Mutating an antibody Fv against an SLH domain-containing protein

A glutamate near the end of a helix is the landmark of this site on the SLH domain-containing protein from Eubacteriales: the starting antibody Fv meets it with an arginine and two phenylalanines. All structures and effects on binding here are computed estimates that no experiment has tested.

Target sequence: MEQGLTDTFHPDTPATRADTVTYLWKLAGKPSANDTVTFTDVAPGTEYADAVAWAVEQGITSGTSATTFSPDTTCTRGQIVTFLYRNFAE

Starting Fv: VH: QVQLVQSGAEVKKPGSSVKVSCKASGGDFSKSVISWVRQAPGQGLEWMGRIIVSSGIANYAQKFQGRVTITADKSTSTAYMELSSLRSEDTAVYYCARLERIRIVATFRFEMRVWGQGTAVTVSS VL: DIQMTQSPSSLSASVGDRVTITCRASQSIDDFVSWYQQKPGKAPKLLIYASDNLESGVPSRFSGSGSGTDFTLTITSLQPEDFATYYCQQVFPFQVTFGQGTKVEIK

Co-folded model of the target and the binder:
Amino acid sequence: MEQGLTDTFHPDTPATRADTVTYLWKLAGKPSANDTVTFTDVAPGTEYADAVAWAVEQGITSGTSATTFSPDTTCTRGQIVTFLYRNFAE
Amino acid sequence: QVQLVQSGAEVKKPGSSVKVSCKASGGDFSKSVISWVRQAPGQGLEWMGRIIVSSGIANYAQKFQGRVTITADKSTSTAYMELSSLRSEDTAVYYCARLERIRIVATFRFEMRVWGQGTAVTVSS
Amino acid sequence: DIQMTQSPSSLSASVGDRVTITCRASQSIDDFVSWYQQKPGKAPKLLIYASDNLESGVPSRFSGSGSGTDFTLTITSLQPEDFATYYCQQVFPFQVTFGQGTKVEIK
């Protein structure tokens, strides 16, 4: 996943919501979440589960409902590329 | 009790930049999420972007991408919004707002509960 | 990007009237809608969050409903202090947009 983010963030390659938050989480140093966040579609123990919990707790992103995150839904490539380069390319 | 106080009104020439400050008092600024919203005369509200102070991560509305920079200084509890390459269409009142975290079942929502007083920016030649 | 289409753009009503303002999202956004009131010269004020949750201190005559693409704000007995412009706002992940606003004028 980490090595593949540059491959998945190419303008012609879509990235999932899980991919996006995992990349941000790794750039932030893999921080722990302080509170429990639970989604029916995010299995415990997956690498992105920790990233999702952190990102939602911090307000970086949110679920797609009160109980779902939609980890496999693709983000628009323009939103992902602009956001990542703006915040982390410097 | 969280309060947001913004810098004063500014008059700018086209092509220049403006940097508006938003000083927070009360609460823990380092855990704040700060949004910026503008409103041109007689027009509606327009979201510009937000910063998550703890991580320094910011995201911007597509319309402003490339012209807006939102930053925060934890040592002064102050957020900033800088808009470059100003045009007359950028004449507006600029608001900062603090998002407050609300638990909804097993997750969180963030809502703009606390607003600054607004900063009028006029762009004219 | 998600567009929020708010209607009507303006309305006039009498004190005591029931007023309904609608927003339509260009795609499904579940309940990720908030409603704001703004009086002239003032910052917006949060009324409703997560489509139907009333903000603390907001009068119970205000209510929200909807999920998916269609959302409403209702004022069940319009008061003179409700003269204002009302905005819906979507907060779906990575984006925030406002509707264009509805100006409510008291007759």

Heavy-chain residues carry H:, light-chain residues carry L:, and target residues have no prefix. Numbering runs sequentially along each chain, without an antibody numbering scheme.

That glutamate is Glu57. CDR-H3 covers it and reaches the loops around Asp35 and Ala66. CDR-H2 meets Gln58, Ile60 and the helix bearing Phe83 and Phe88, while the light chain lies along Thr61 to Ser65. Each step mutates the current lead, initially this Fv, and is compared with it.

Step 1, H:S54T/H:T107V, comes out far behind in the prediction. In the current lead, H:Ser54 hydrogen-bonds to Gln58, and H:Thr107 rests against Phe39 and Ala66. The variant has no reliable pose, so its contacts cannot be read. A branch at the first position or the missing hydroxyl at the second could be responsible.

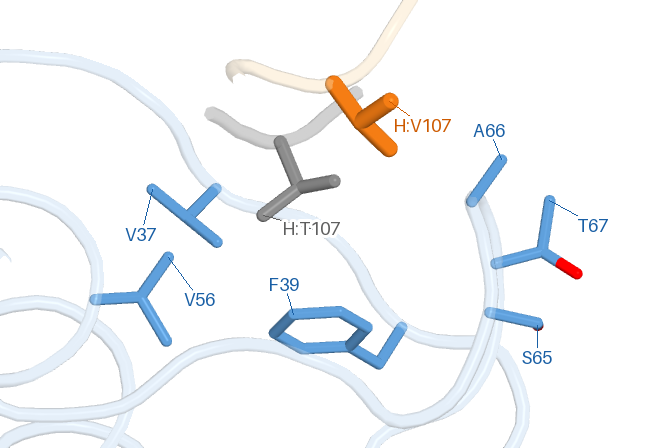
H:T107V overlaid on the earlier pose near Phe39 and Ala66, with the old side chain gray, the new one orange and target residues blue. The close-ups each come from a single predicted structure, whose polar contacts are dashed; the text follows the consensus of the predictions, so the two can differ.

In step 2, H:I52S/L:P93G, the modelled interface improves. H:Ile52 in CDR-H2 leaned on Ile60, whereas the serine hydrogen-bonds to Gln58. L:Pro93 in CDR-L3 only grazed Arg17 and Ser62, but the glycine makes backbone hydrogen bonds with Thr61 and Ser62. Removing the proline ring frees a backbone NH and loosens the loop, which may let it settle against the target.

Nearby, H:Asn59 gains a hydrogen bond to the Ile60 backbone, L:Phe32 reaches Ser62 and L:Phe94 reaches Thr20, although H:Arg101 loses its salt bridge to Glu57. The pair shares the credit and enters the current lead.

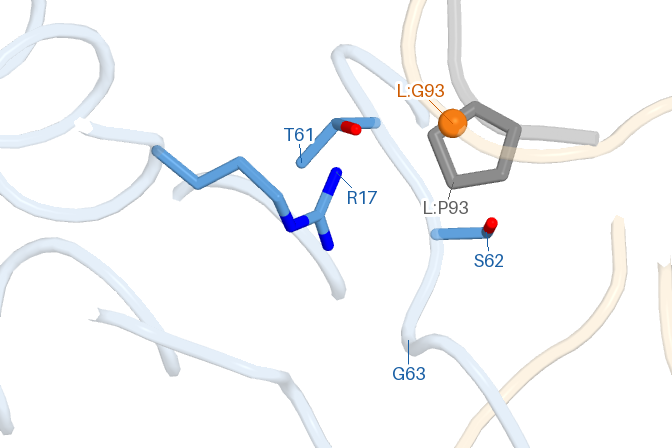
L:P93G beside Arg17, Thr61 and Ser62.

Step 3, H:S55A/H:I104Y, is favored by the calculation. H:Ser55 in CDR-H2 made only glancing contact with Trp54, Gln58 and Ile60, and the alanine now sits against Trp54 and Gln58. In CDR-H3, tyrosine turns the faint touch of H:Ile104 on Ala66 into real packing. A methyl group plausibly suits the tryptophan better than a hydroxyl does, and a ring offers the alanine a broad face. Both mutations are carried forward.

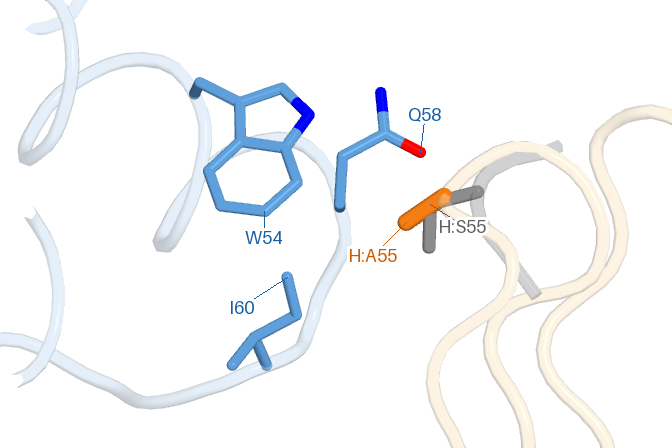
H:S55A with Trp54, Gln58 and Ile60.

With H:R103S/H:F110R in step 4, predicted binding is sharply reduced. H:Arg103 had hydrogen-bonded to the Thr36 backbone, and H:Phe110 had covered Glu57, Gln58 and Gly59. No dependable pose emerges for the variant. Serine probably lacks the reach for the first contact, and arginine may replace a flat ring poorly, even beside a glutamate.

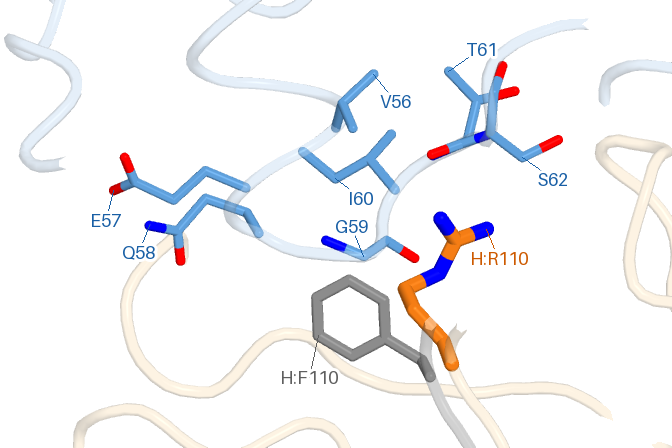
H:F110R overlaid on the earlier pose near Glu57, Gln58 and Gly59.

Step 5 tries H:A106T/H:F108K, which the calculation strongly disfavors. H:Ala106 lay against Thr38 and paired with it backbone to backbone, while the threonine merely brushes Ala66. H:Lys108 forms a salt bridge with Asp35 but gives up the phenylalanine's packing on Asp35, Val37 and Glu57.

H:Arg103 also lets go of Thr36 and H:Tyr104 of Ala66, though H:Ile57 picks up Leu24. The new charge pair apparently cannot pay for a looser fit across CDR-H3.

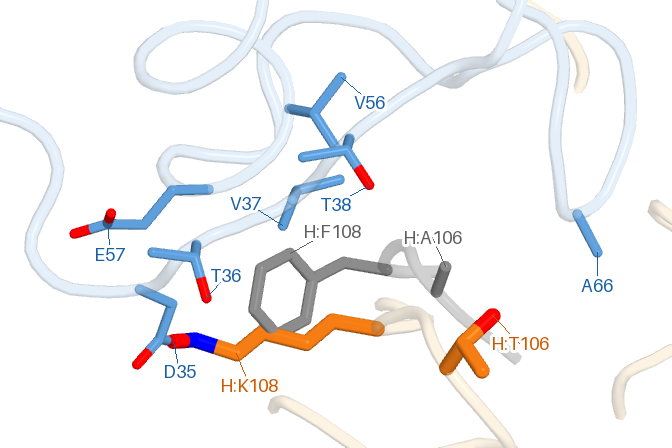
H:F108K and H:A106T among Asp35, Val37, Thr38, Glu57 and Ala66.

The modelled interface deteriorates badly in step 6, H:R50S/H:R103S. H:Arg50 in CDR-H2 had hydrogen-bonded to the backbone of Gly59 and Ile60, as H:Arg103 had to that of Thr36. Arginine can deliver hydrogen-bond donors to carbonyls well beyond a serine's reach, which may be why this variant finds no settled pose. Both pairs containing H:R103S fare poorly, but neither isolates it.

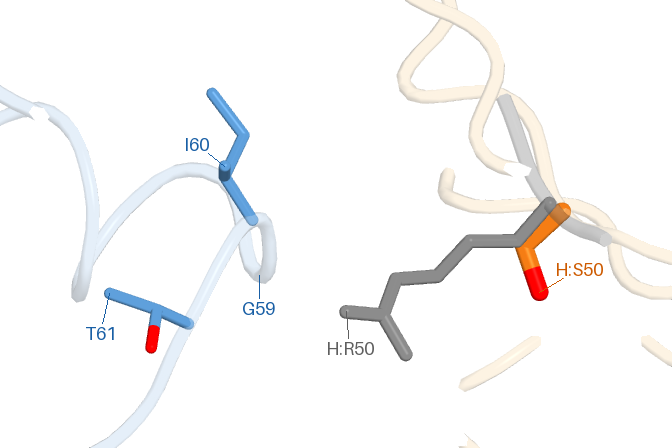
H:R50S next to Gly59, Ile60 and Thr61.

Step 7, H:I57W/L:F94Y, falls far behind in the prediction. In the current lead, H:Ile57 presses on Trp54, and L:Phe94 contacts Thr20, Ile60 and Thr61, with a backbone hydrogen bond to the last. The variant's placement is uncertain. Tryptophan may be too bulky, or the tyrosine hydroxyl may lack a partner in largely nonpolar surroundings.

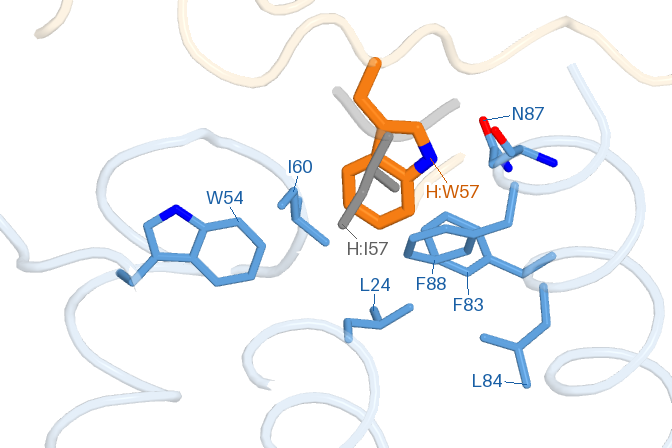
H:I57W among Leu24, Trp54, Ile60, Phe83 and Phe88.

For step 8, H:V33E/H:S54N, the calculation is heavily unfavorable. H:Val33 in CDR-H1 only skimmed Gln58, while H:Ser54 hydrogen-bonded to it. Without a trustworthy pose, the new contacts are unknown. Placing a charge at the valine's position could be costly, or asparagine could present its polar group at the wrong angle.

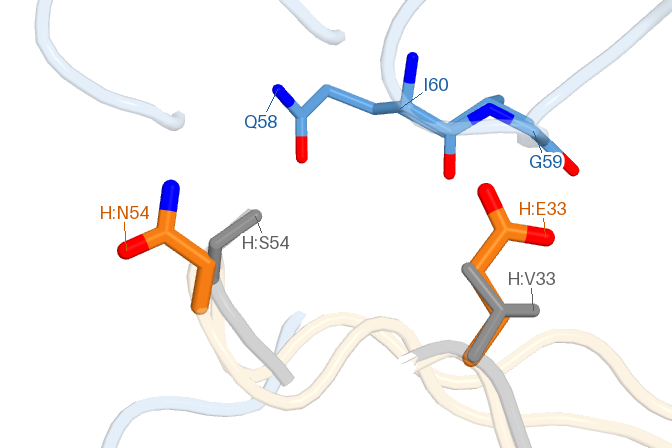
H:S54N and H:V33E overlaid on the earlier pose near Gln58, Gly59 and Ile60.

Predicted binding is reduced in step 9, H:I57V/H:F110V. Where H:Ile57 packed against Trp54, valine is only loosely in touch with it and with neighbors including Ile60, Phe83 and Phe88. H:Val110 keeps Gly59 but loses the phenylalanine's hold on Glu57 and Gln58, and H:Thr107 slips off Ala66.

There are gains, with H:Val33 on Gln58, H:Arg50 on Gly59 and a backbone hydrogen bond from H:Val68 to Arg86. Even so, the smaller side chains seem to leave their sites underfilled.

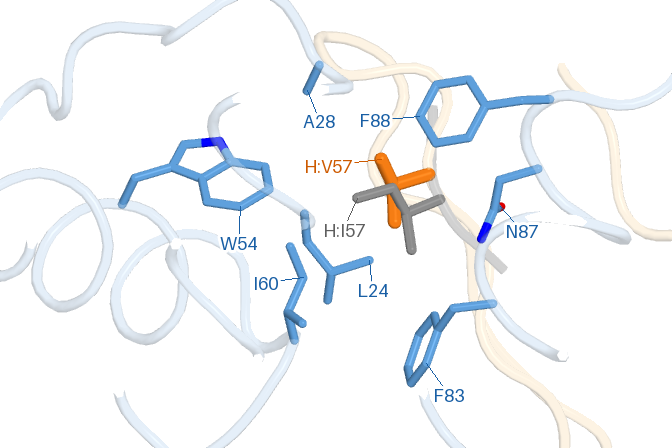
H:I57V facing Trp54, Ile60, Phe83 and Phe88.

Step 10, H:R103K/L:G93Y, comes out behind in the prediction. Lysine keeps the charge of H:Arg103 but loses its hydrogen bond to the Thr36 backbone. L:Tyr93 lies against Arg17, Thr64 and Gln79, in place of the glycine's backbone bonds to Thr61 and Ser62. H:Ser52 also loses its bond to Gln58.

H:Arg101 regains the Glu57 salt bridge, H:Ala55 reaches Ile60 and H:Ile57 reaches Leu24. The balance suggests that the lost hydrogen bonds are worth more than these additions.

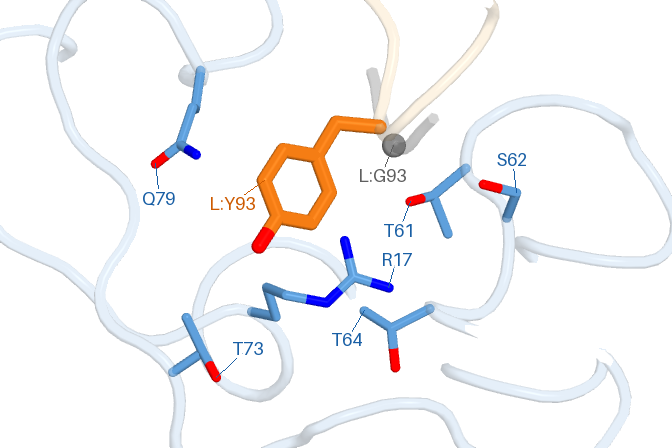
L:G93Y with Arg17, Thr61, Ser62, Thr64 and Gln79.

H:F108K/L:F94P, in step 11, greatly reduces predicted binding. Two rings go at once: H:Phe108 from Asp35, Val37 and Glu57, and L:Phe94 from Thr20, Ile60 and Thr61. Proline also has no backbone NH, which could disrupt the hydrogen bond to Thr61. The model cannot place this variant with confidence, so these reasons are inferred from the old contacts.

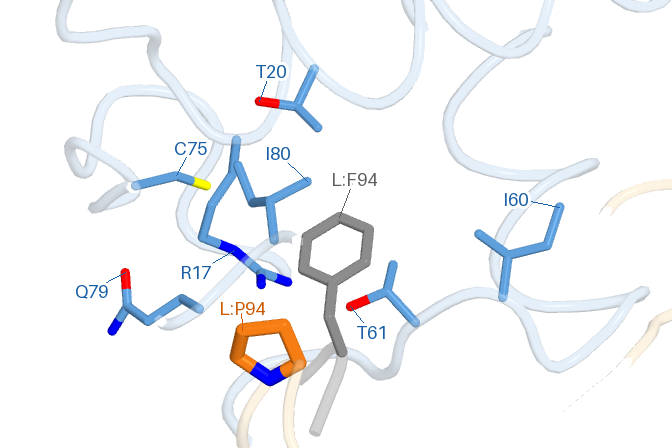
L:F94P overlaid on the earlier pose near Thr20, Ile60 and Thr61.

Step 12, H:S52D/H:N59T, is strongly disfavored by the calculation. H:Ser52 had hydrogen-bonded to both the side chain and the backbone of Gln58. H:Asn59, in the model of this lead, is only lightly in contact with Ile60, Val81 and Thr82. No reliable pose results. Aspartate normally cannot donate a hydrogen bond as serine does, a plausible problem near a backbone carbonyl, though the threonine may contribute too.

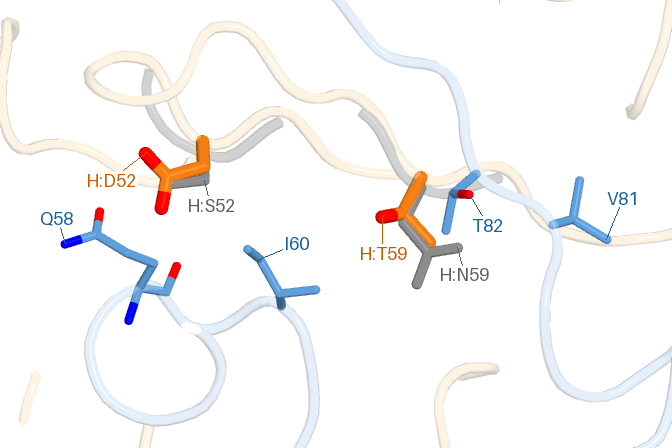
H:S52D and H:N59T overlaid on the earlier pose near Gln58, Ile60, Val81 and Thr82.

Step 13, H:S54E/H:T107S, comes out ahead in the prediction. H:Glu54 keeps the serine's hydrogen bond to Gln58 and adds packing against it. H:Ser107 stays on Phe39 but gives up the threonine's contact with Ala66. Around them, H:Ala106 gains Phe39, and H:Arg101 both packs against Glu57 and forms a salt bridge with it.

Glutamate may have the length and flexibility to lie along Gln58, unlike the threonine and asparagine tried there, and the slimmer serine may let CDR-H3 seat closer. The two are not tested separately, and both join the current lead.

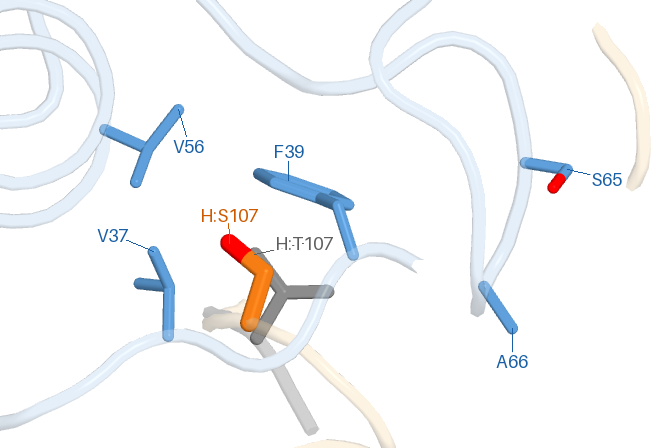
H:T107S beside Val37, Phe39 and Ala66.

In step 14, H:I102V/L:F92I, the modelled interface deteriorates. H:102 in CDR-H3 has no lasting contact with the target as either isoleucine or valine, and L:Ile92 in CDR-L3 rests on Thr64 as the phenylalanine did. The one visible loss is H:Ala106 against Thr67. These contacts do little to explain the result.

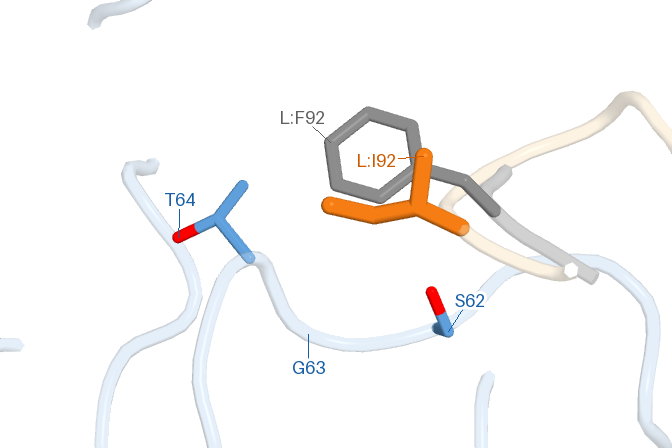
L:F92I with Ser62, Gly63 and Thr64.

Step 15 brings H:R101G/H:F108T, and predicted binding drops steeply. H:Arg101 had formed salt bridges with Asp35 and Glu57, besides packing on Glu57 and hydrogen-bonding to its backbone. H:Phe108 had covered both acids along with Val37 and Val56. The variant has no credible pose, consistent with stripping both the countercharge and the ring from this patch.

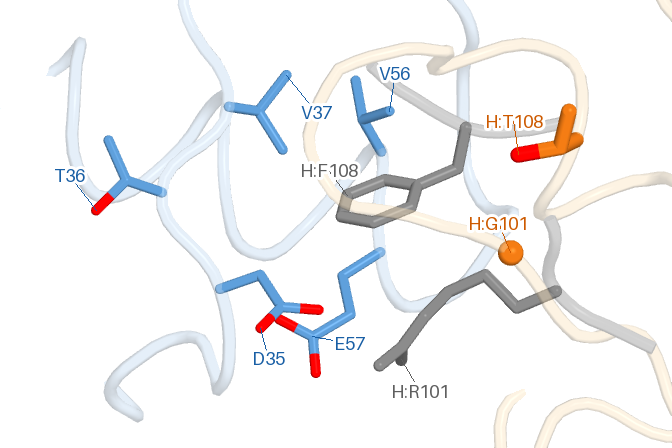
H:F108T and H:R101G near Asp35, Val37, Val56 and Glu57.

Predicted binding is essentially unchanged in step 16, H:F108Y/L:V96S. The tyrosine keeps the phenylalanine's packing on Val37, Val56 and Glu57, but not on Asp35. L:96 in CDR-L3 makes no steady contact before or after. H:Ser52 gains packing on Gln58, while H:Phe110 loses Glu57. Retaining a ring at H:108 appears to preserve most of the fit, and the current lead stays as it is.

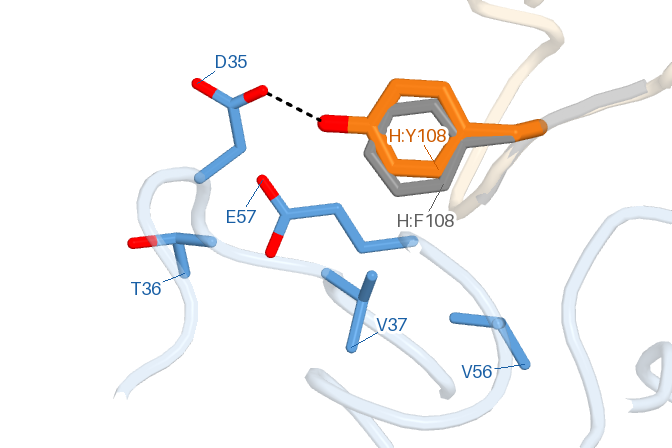
H:F108Y among Asp35, Val37, Val56 and Glu57.

Step 17, H:V105G/L:V96S, is disfavored by the calculation. H:Val105 sat against Ala66, whereas the glycine holds no steady contact, and L:96 again stays clear of the target. H:Ala106 loses both Phe39 and its backbone pairing with Ala66, and H:Arg101 loses its bond to the Glu57 backbone. Since L:V96S was also in the neutral pair of step 16, the glycine is the likelier cause, perhaps by making CDR-H3 too flexible.

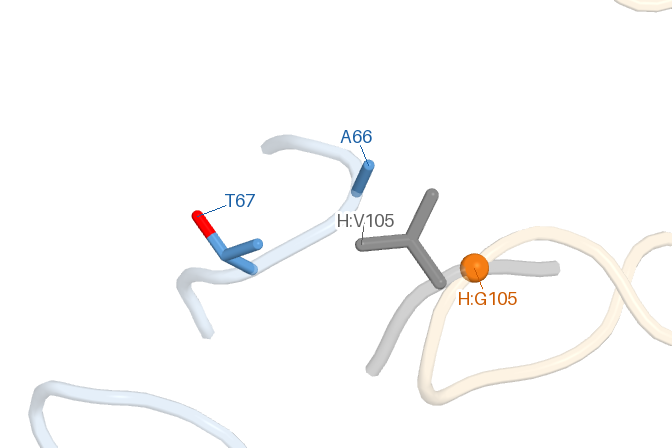
H:V105G next to Ala66 and Thr67.

Step 18, H:I57T/L:F94L, lands far behind in the prediction. In the current lead, H:Ile57 packs against Trp54, Ile60, Phe83 and Phe88, and L:Phe94 against Leu24, Ile60, Thr61, Ile80 and Phe83. The variant cannot be placed reliably. Threonine brings a hydroxyl to this hydrophobic surface and leucine covers less of it than a ring, so either could weaken the fit.

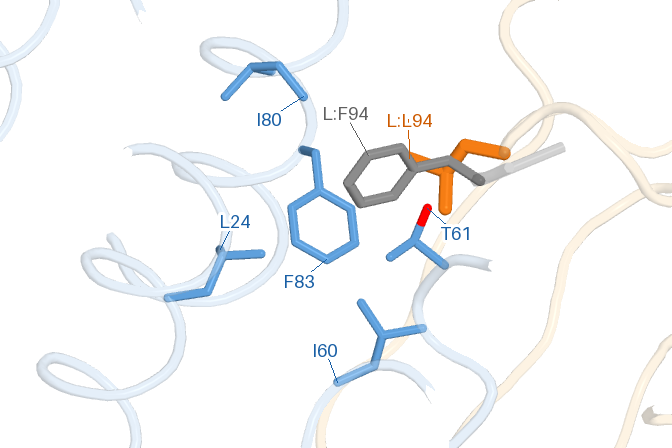
L:F94L overlaid on the earlier pose near Leu24, Ile60, Thr61, Ile80 and Phe83.

The best design is the lead from step 13, carrying H:I52S/H:S54E/H:S55A/H:I104Y/H:T107S/L:P93G. It comes out far ahead of the starting Fv in the prediction, and its interface is modelled with confidence.

Final Fv: VH: QVQLVQSGAEVKKPGSSVKVSCKASGGDFSKSVISWVRQAPGQGLEWMGRISVEAGIANYAQKFQGRVTITADKSTSTAYMELSSLRSEDTAVYYCARLERIRYVASFRFEMRVWGQGTAVTVSS VL: DIQMTQSPSSLSASVGDRVTITCRASQSIDDFVSWYQQKPGKAPKLLIYASDNLESGVPSRFSGSGSGTDFTLTITSLQPEDFATYYCQQVFGFQVTFGQGTKVEIK

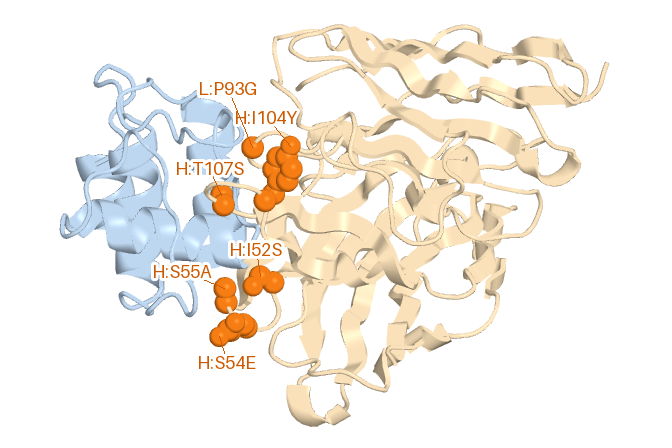
The whole final complex, with the target pale blue, the binder pale orange and the side chains that differ from the start as orange spheres.

Because every step changes two residues, preferences at single positions remain inferences. Around Asp35 and Glu57, the predictions favor a positive H:Arg101 together with aromatic cover from phenylalanine or tyrosine at H:108 and phenylalanine at H:110. On the hydrophobic surface around Ile60 and Phe83, they favor the close nonpolar fit of H:Ile57 and L:Phe94. Gln58 is best served by the hydrogen bonds of H:Ser52 and H:Glu54, with a small H:Ala55 alongside.

The predictions also favor engaging the target's loop backbone: H:Arg50 at Gly59 and Ile60, H:Arg103 at Thr36, a compact H:Ala106 at Thr38 and Ala66, and a flexible L:Gly93 at Ser62. H:Tyr104 and H:Val105 supply packing on Ala66, and a slim H:Ser107 fits beside Phe39. What the calculations argue against is replacing the central rings with charged or small side chains, shortening the arginines, resizing H:Ile57 or making it polar, and trading backbone hydrogen bonds for extra bulk.